Client: The target is an NlpC/P60 domain-containing protein from Bacteroidota.

Target sequence: MEQVTVSARNSKADTRWQKIERLLSNNPEIGNVTVDAISYPATSNGSFDASEVKMQSKYASMLEVIPSALSNLILIESIDEWFGTRYRYGGTTKSGIDCSAFVRAALKSAFGYELPRTAREQYNASRRISATELKEGDLVFFNTTGGVSHVGIYLRNNKFAHSSSSKGVTISDLYESYYMARFIGGGRIAQPHPMAKN

Starting binder sequence: MSVKERVRQQKLRLFRKVRSVAEEGVPIGLSVTVYQTPEGGETFMTVLNKNYRVVLHAVFHDDGRTVIRYNGREVSLDEALRRLEELIRQ

Computed backbone of the complex, before any changes:
């Protein structure tokens, strides 16, 4: 048999299904690991960056899409920068951040928006939209402690990002009973010229 | 059997069913994410159809909490396995 058999032998180590079975069978290492048994396009830039691939896979799973269907990676990266940051009333930093400060920081990083500081002000500065009209990057507003008192960023499949008072910066489902009961409505930010990015 | 071992067996039951359905020629795929901290872990399992839409989404927690949704409706593991098997006959 030819030398080709040795080269082909190296390419047959595992299938994607076998990799998943090992992942599920073994004690996991600390971190975040994704393995898929479907066809995928390569990452958009073609470079290997394990941390970026893991981030995309994490958010794809939380949003219930394949990684190639993530539509705005800059927004996802901006949210991931804050992910897990604890909640702090009035907070604006990595030591603690409140709901409207998170929205302001993430959308400034992603889109260059200059949003006002409070949830009420963000509500007043946005155009009212219904739940059925929500698109990625729209705001979602809630009455948690009276009036317009909580805000998040809508993503996809009824998922939104926010700084939760109990969980810090996380992804939640708009149709969970807690959020459904408190939902006021959506808001769309007009597309101003990005002042901070100029 | 420990809670963690019982959860592991539940994940493997779901995985093996999805694999067997795919092996029968049903055009589905599987995405698995394991998120692990020192305090515990979560496993996300997502089944996609040929149009890359979610058919099933499962979250398994090391403490035994499990949430499985089939076409957006919460179901037991046993119901999820039956629904997946039914795809073979479509």
């Amino acid at each position: 048999m030819e030398q080709v058999t040795v080269s082909a032998r190296n390419s047959k180590a595992d299938t994607r299904w076998q990799k998943i079975e090992r992942l599920l069978s073994n004690n996991p290492e600390i971190g975040n690991v994704t393995v898929d048994a479907i066809s995928y396009p390569a990452t958009s830039n073609g470079s290997f960056d394990a941390s970026e691939v893991k981030m995309q896979s994490k958010y794809a799973s939380m949003l219930e899409v394949i990684p190639s269907a993530l539509s705005n990676l800059i927004l996802i990266e901006s949210i991931d920068e804050w992910f897990g940051t604890r909640y702090r009333y009035g907070g604006t930093t990595k030591s603690g951040i409140d709901c409207s400060a998170f929205v302001r920081a993430a959308l400034k990083s992603a889109f260059g928006y200059e949003l006002p500081r409070t949830a009420r002000e963000q509500y007043n500065a946005s155009r009212r939209i219904s739940a059925t009209e929500l698109k990625e990057g729209d705001l979602v507003f809630f009455n948690t402690t009276g009036g317009v008192s909580h805000v998040g960023i809508y993503l996809r499949n009824n998922k939104f990002a926010h700084s939760s008072s109990s969980k810090g910066v996380t992804i939640s489902d708009l149709y969970e009973s807690y959020y459904m009961a408190r939902f006021i409505g959506g808001g769309r930010i007009a597309q101003p010229h990005p002042m901070a990015k100029n | 059997m420990s809670v963690k071992e019982r959860v592991r067996q539940q994940k493997l039951r779901l995985f093996r069913k999805v694999r067997s359905v795919a092996e029968e020629g049903v055009p589905i795929g599987l995405s698995v994410t394991v998120y692990q901290t020192p305090e515990g872990g979560e496993t996300f399992m997502t089944v996609l159809n040929k149009n890359y839409r979610v058919v099933l989404h499962a979250v398994f927690h090391d403490d035994g909490r499990t949430v499985i949704r089939y076409n957006g409706r919460e179901v037991s593991l046993d119901e999820a396995l039956r629904r997946l098997e039914e795809l073979i006959r479509q």

Consultant: All structures and binding outcomes here are computed predictions, not laboratory measurements.

Client: Tell me if Arg6Glu in the binder compromises binding.

Consultant: No, predicted binding is intact. Neither side chain holds a steady target contact from this spot on the first helix, which probably explains why reversing the charge is tolerated. The binder shifts, bringing its Pro27 and Ile28 against target Tyr40 and Ser39, without apparent benefit. The starting binder remains the parent sequence.

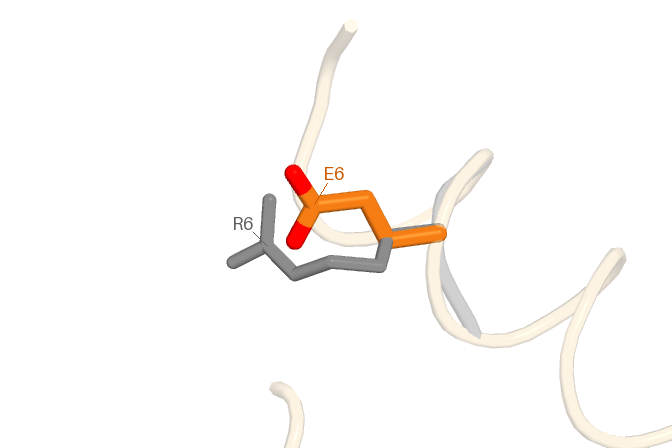
Arg6Glu, with no target residue near enough to draw; close-ups show the old side chain in gray, the new in orange and target residues in blue. Only one of the repeated predictions is pictured each time, with dashes for its possible hydrogen bonds; the text counts only contacts that most of the models share.

Client: How would Gln36Val change the interaction with the target?

Consultant: It is predicted to weaken it. On the binder's first strand, both residues lie against target Pro28, Glu29 and Ile30 and share a backbone hydrogen bond with Gly31. The contacts don't explain the loss, and Gln36 stays.

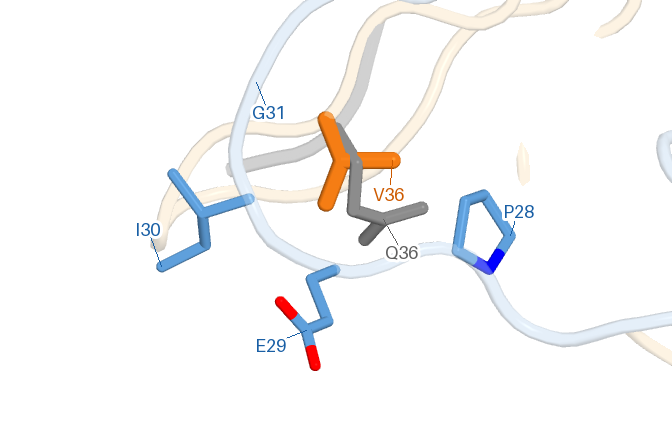
Gln36Val with target Pro28, Glu29, Ile30 and Gly31.

Client: Would Gly29Leu/Tyr35His strengthen the binder's grip?

Consultant: Yes, the predicted grip is stronger. Both sit on the first strand. Gly29 only grazes target Ala37 and Ile38, while Leu29 reaches target Phe48. Tyr35 rests on target Asn32, whereas His35 lies against target Lys167 and Thr170, hydrogen bonding to the former's backbone and to the latter. The binder also shifts, its loop meeting target Ser39 and Tyr40. Added nonpolar surface and hydrogen bonds could both help, so neither replacement gets sole credit. This variant becomes the parent sequence.

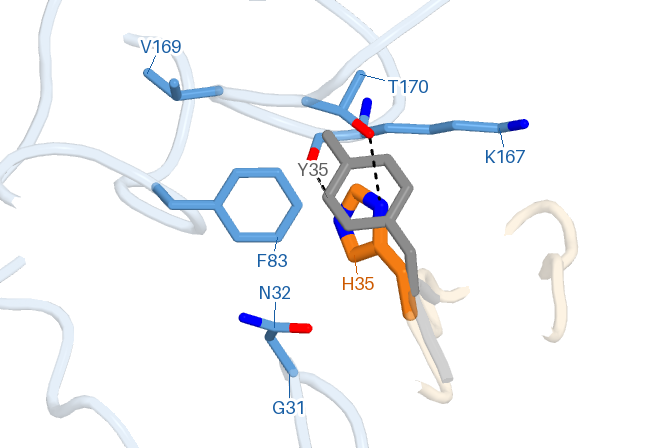
Tyr35His with target Gly31, Asn32, Phe83, Lys167, Val169 and Thr170.

Client: Rate His35Leu as a modification to the binder.

Consultant: Very harmful, by prediction. Leucine cannot make histidine's side-chain hydrogen bonds, and the binder adopts a different pose, with Leu35 against target Gln3, Val53, Ser57 and Pro67. That rearrangement makes it hard to judge how leucine would suit the original spot. His35 is retained.

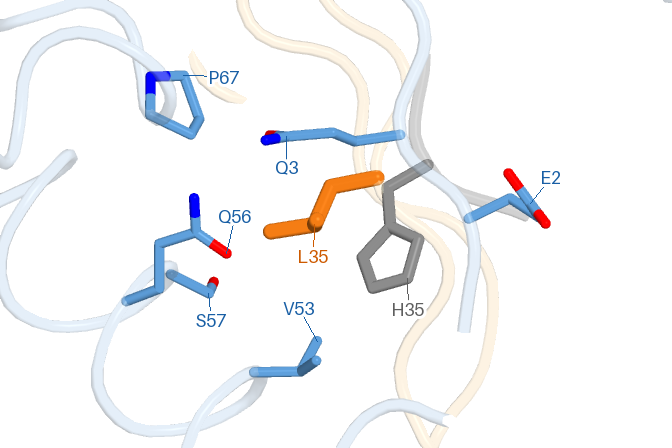
His35Leu with target Glu2, Gln3, Val53, Gln56, Ser57 and Pro67.

Client: Does the Glu42Ala/Phe44Ser variant bind more tightly or more loosely than the parent sequence?

Consultant: Far more loosely, in the prediction. On the binder's second strand, Glu42 forms a salt bridge with target Lys167, and Phe44 covers target Met62. Neither smaller replacement keeps a steady contact, and the binder shifts. Losing the charge pair, the hydrophobic contact or both could be responsible. Neither replacement is kept.

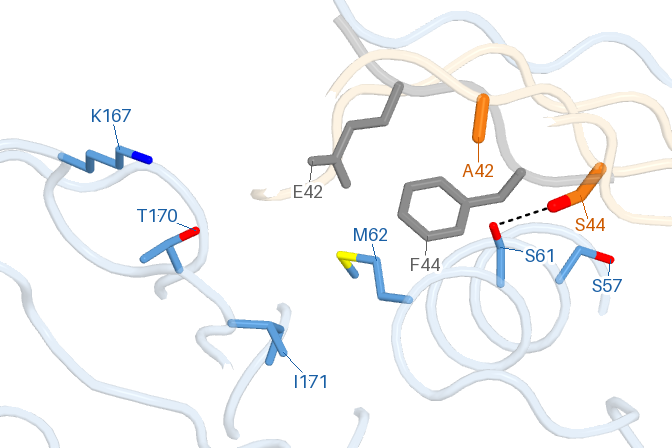
Glu42Ala/Phe44Ser with target Ser57, Ser61, Met62, Lys167, Thr170 and Ile171.

Client: Tell me if Leu29Gly/Phe44Ser compromises binding.

Consultant: Yes, predicted binding is compromised. Binder position 29 gives up target Phe48 and only brushes Ala37 and Ile38, while position 44 lets go of target Met62. As the pose shifts, binder His35 trades its bond to target Lys167 for one to Asn32. Removing hydrophobic surface is a plausible cause, though the blame can't be divided. The parent sequence stands.

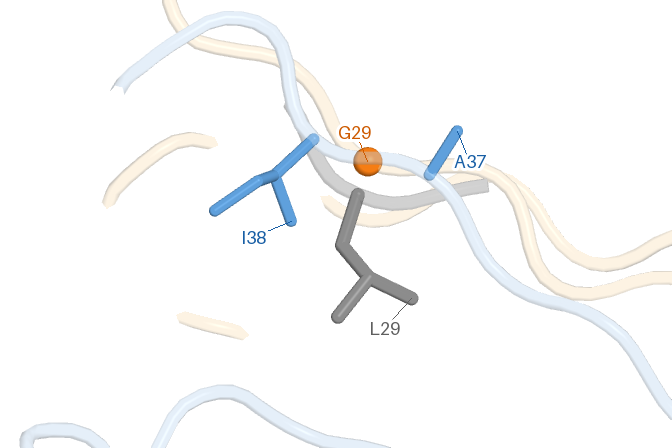
Leu29Gly with target Ala37 and Ile38.

Client: How would Pro38His change the interaction?

Consultant: The predicted strength hardly changes. Either ring rests on target Ile30 from the loop after the binder's first strand. Binder His35 and Thr37 lose their hydrogen bonds to the backbone of target Lys167 and Ser166, which suggests those bonds are not essential. Pro38 stays.

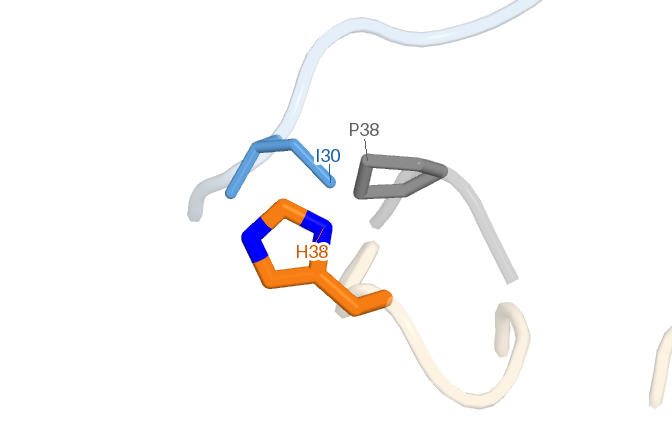
Pro38His with target Ile30.

Client: Would Ile28Arg strengthen the grip?

Consultant: No, the predicted grip is far weaker. Ile28, in the loop before the binder's first strand, hydrogen bonds through its backbone to target Ser39. With arginine, no reliable binding arrangement emerges, so there are no new contacts to interpret. A long, charged side chain may disturb how the loop presents its backbone. Ile28 is retained.

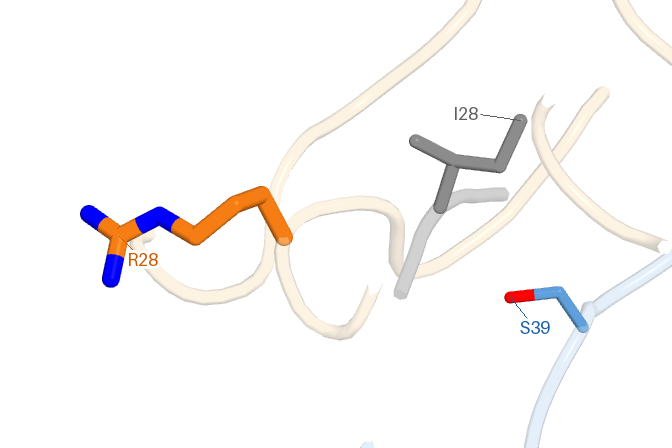
Ile28Arg, laid onto the parent sequence's pose, with target Ser39.

Client: Rate Ser31Lys/Phe44Ser as a modification.

Consultant: Harmful, according to the prediction. Ser31, on the binder's first strand, hydrogen bonds to target Asp36. Lysine rests on target Thr34 instead, forming no salt bridge with that aspartate. Ser44 again loses target Met62, and the pose shifts. Phe44Ser is common to several weakened variants, which casts suspicion on it without isolating it. The parent sequence is unchanged.

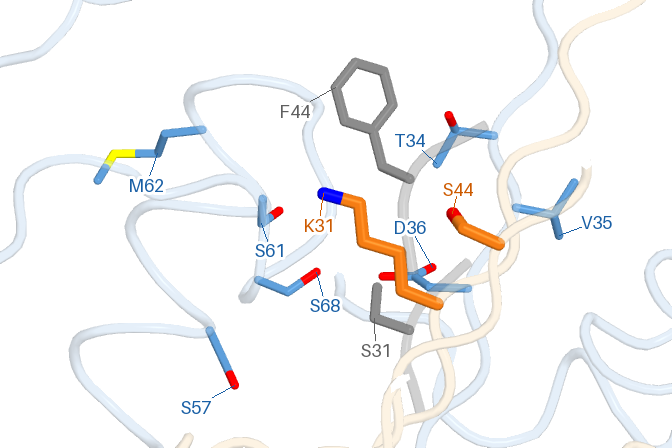
Ser31Lys/Phe44Ser with target Thr34, Val35, Asp36, Ser57, Ser61, Met62 and Ser68.

Client: Does Phe15Met bind more tightly or more loosely than the parent sequence?

Consultant: Much more loosely, as modelled. From the binder's first helix, Phe15 spans target Trp17, Ile20, Glu21 and Leu24. Methionine keeps Glu21 and Leu24 but misses Trp17 and Ile20, and binder Glu42 loses its salt bridge with target Lys167. This largely hydrophobic helix face seems to need a broad ring more than a flexible chain. Phe15 stays.

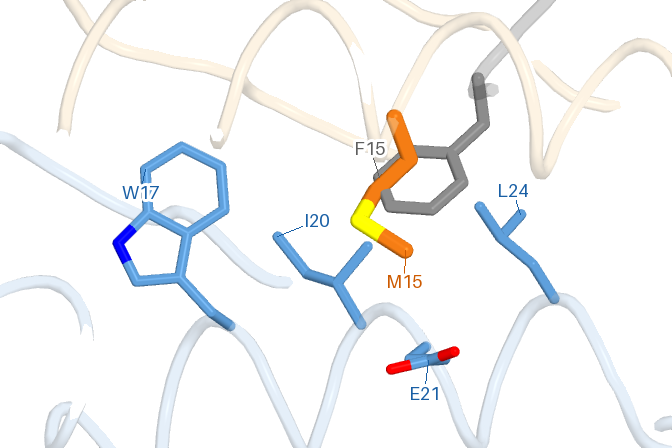
Phe15Met with target Trp17, Ile20, Glu21 and Leu24.

Client: Tell me if His35Leu/Glu42Ala compromises binding.

Consultant: Yes, binding is predicted to suffer. Leu35 rests on target Asn32 in place of histidine's contacts with Lys167 and Thr170, and Ala42 cannot form the salt bridge to Lys167. The binder shifts, perhaps because its hold on that region loosens. The drop is smaller than with His35Leu alone, so the effects don't simply add. Neither replacement carries forward.

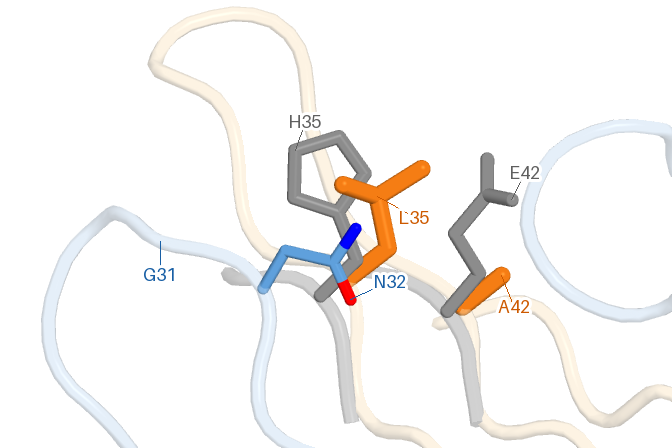
His35Leu/Glu42Ala with target Gly31 and Asn32.

Client: How would Ser31Thr change the interaction?

Consultant: It is predicted to strengthen it. Serine's hydrogen bond to target Asp36 goes, but threonine packs against target Ser61, and binder Leu29 now meets Asp36. Threonine adds a methyl group and a branched shape that favors strands, either of which may outweigh the lost bond. This variant is the new parent sequence.

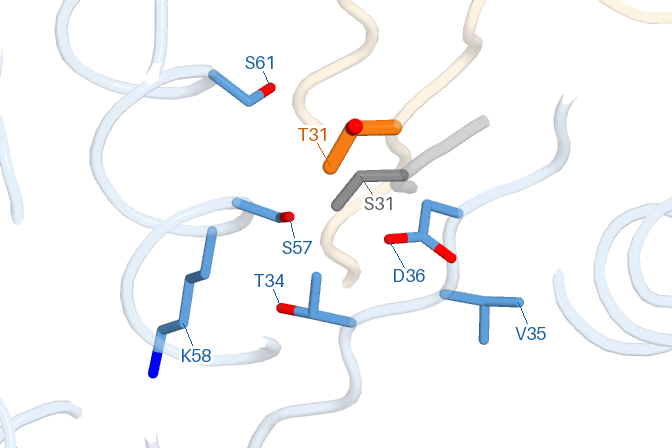
Ser31Thr with target Thr34, Val35, Asp36, Ser57, Lys58 and Ser61.

Client: Would Leu12Ala strengthen the grip?

Consultant: No, it weakens the predicted grip. Leu12, on the binder's first helix, lies against target Leu24, which alanine appears too short to reach. Binder Arg8 also loses its hydrogen bond to target Ser25, and binder Arg16 its salt bridge with target Glu21. Leu12 is kept.

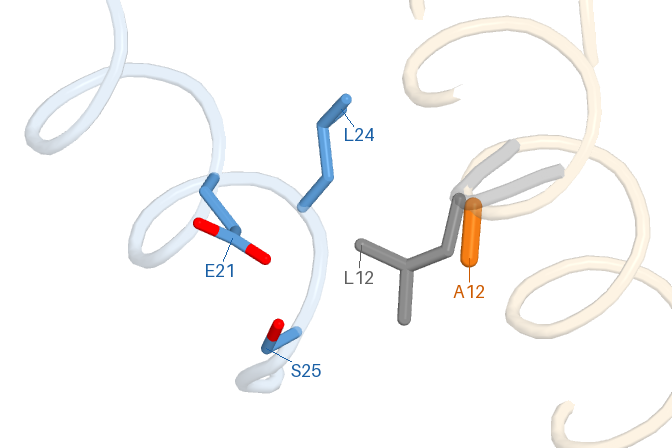
Leu12Ala with target Glu21, Leu24 and Ser25.

Client: Rate Leu12Phe as a modification.

Consultant: Very harmful, in the prediction. The ring keeps target Leu24 and extends to Glu21 and Ser25, but binder Arg8 loses both its packing and its hydrogen bond with Ser25. The extra bulk may crowd out that neighbor. With alanine also weaker, the position seems to favor a medium-sized hydrophobic side chain, and Leu12 stays.

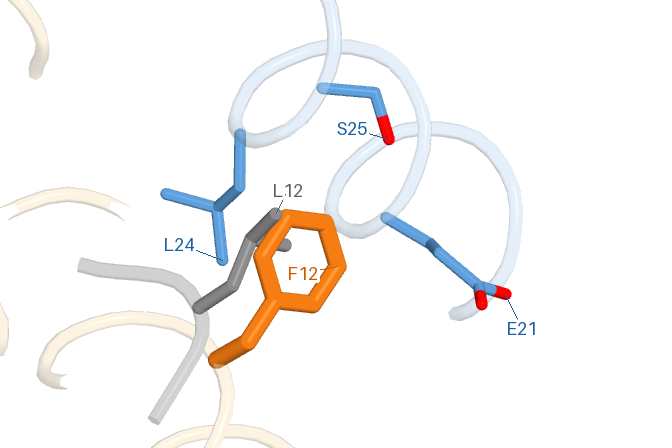
Leu12Phe with target Glu21, Leu24 and Ser25.

Client: With Thr31 in place, does His35Leu bind more tightly or more loosely than the parent sequence?

Consultant: More tightly, the prediction says. Here His35 touches target Asn32, Phe83, Gly84 and Thr170 and hydrogen bonds to the backbone of Lys167. Leucine gives up Asn32 and the bond but keeps Phe83, Gly84 and Thr170, while binder Pro38 gains target Arg86. A nonpolar side chain plausibly suits the surface around Phe83. In the earlier Ser31 variants leucine lands elsewhere, so its value seems to depend on how the strand is seated. This becomes the parent sequence.

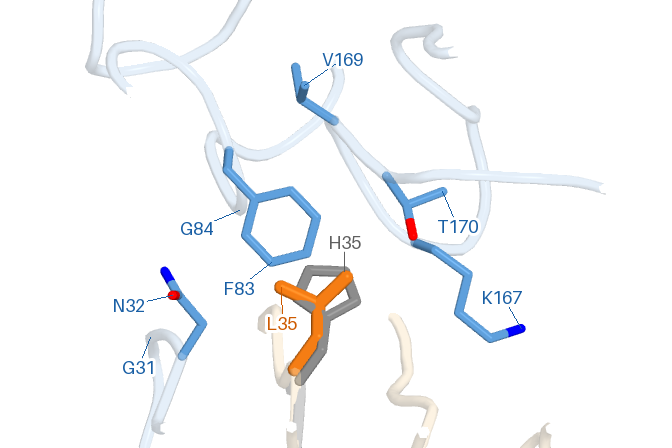
His35Leu with target Gly31, Asn32, Phe83, Gly84, Lys167, Val169 and Thr170.

Client: Tell me if Leu30Met compromises binding.

Consultant: No, predicted binding holds about level. On the binder's first strand, methionine keeps leucine's contact with target Trp17 and its backbone hydrogen bond to Ala37, though it loses Ile20. Elsewhere, binder His61 meets target Lys167. The retained contacts apparently suffice, but with no gain, Leu30 stays.

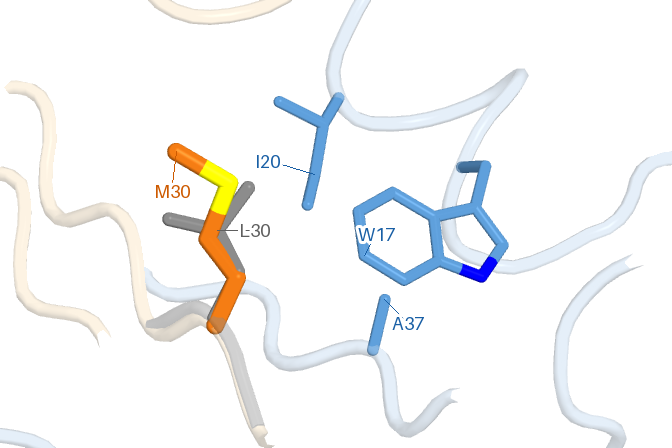
Leu30Met with target Trp17, Ile20 and Ala37.

Client: Which design is best overall?

Consultant: The one carrying Gly29Leu/Ser31Thr/Tyr35Leu relative to the start. It is predicted to bind far better than the starting binder, with a confidently modelled interface.

Its sequence is: MSVKERVRQQKLRLFRKVRSVAEEGVPILLTVTVLQTPEGGETFMTVLNKNYRVVLHAVFHDDGRTVIRYNGREVSLDEALRRLEELIRQ

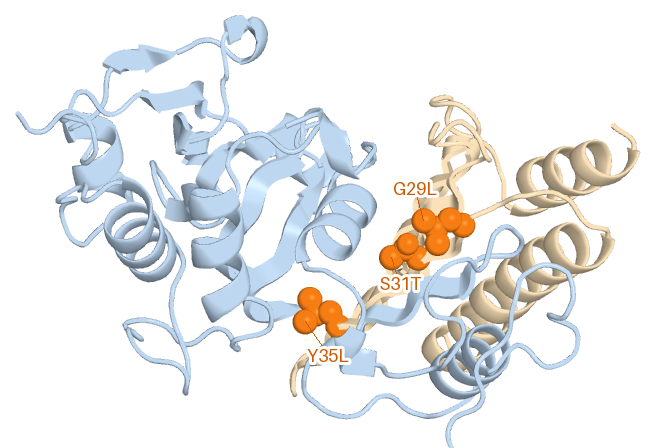
The whole final complex, with the target pale blue, the binder pale orange and side chains that differ from the start as orange spheres.

Client: What does this target want from a binder?

Consultant: The predictions favor a helix covering target Trp17, Ile20 and Leu24, with an aromatic ring at binder position 15 and a leucine-sized side chain at 12. Alongside them, binder Arg16 and Arg19 pair with target Glu21, and binder Arg8 bonds to target Ser25.

They also favor a strand whose backbone, at binder positions 30, 32, 34 and 36, pairs with target Ala37, Val35, Val33 and Gly31, preceded by Ile28 bonding to target Ser39. The preferred side chains on that strand are threonine at 31, glutamine at 36 and, with Thr31 present, leucine at 35 against target Phe83. Binder Leu29, Glu42 near target Lys167 and Phe44 on target Met62 look worth keeping, though their evidence comes only from paired replacements.

The predictions argue against methionine at binder position 15, alanine or phenylalanine at 12, arginine at 28, valine at 36, and leucine at 35 while position 31 is still serine. Positions 6, 30 and 38 tolerate the replacements tried, with no predicted gain.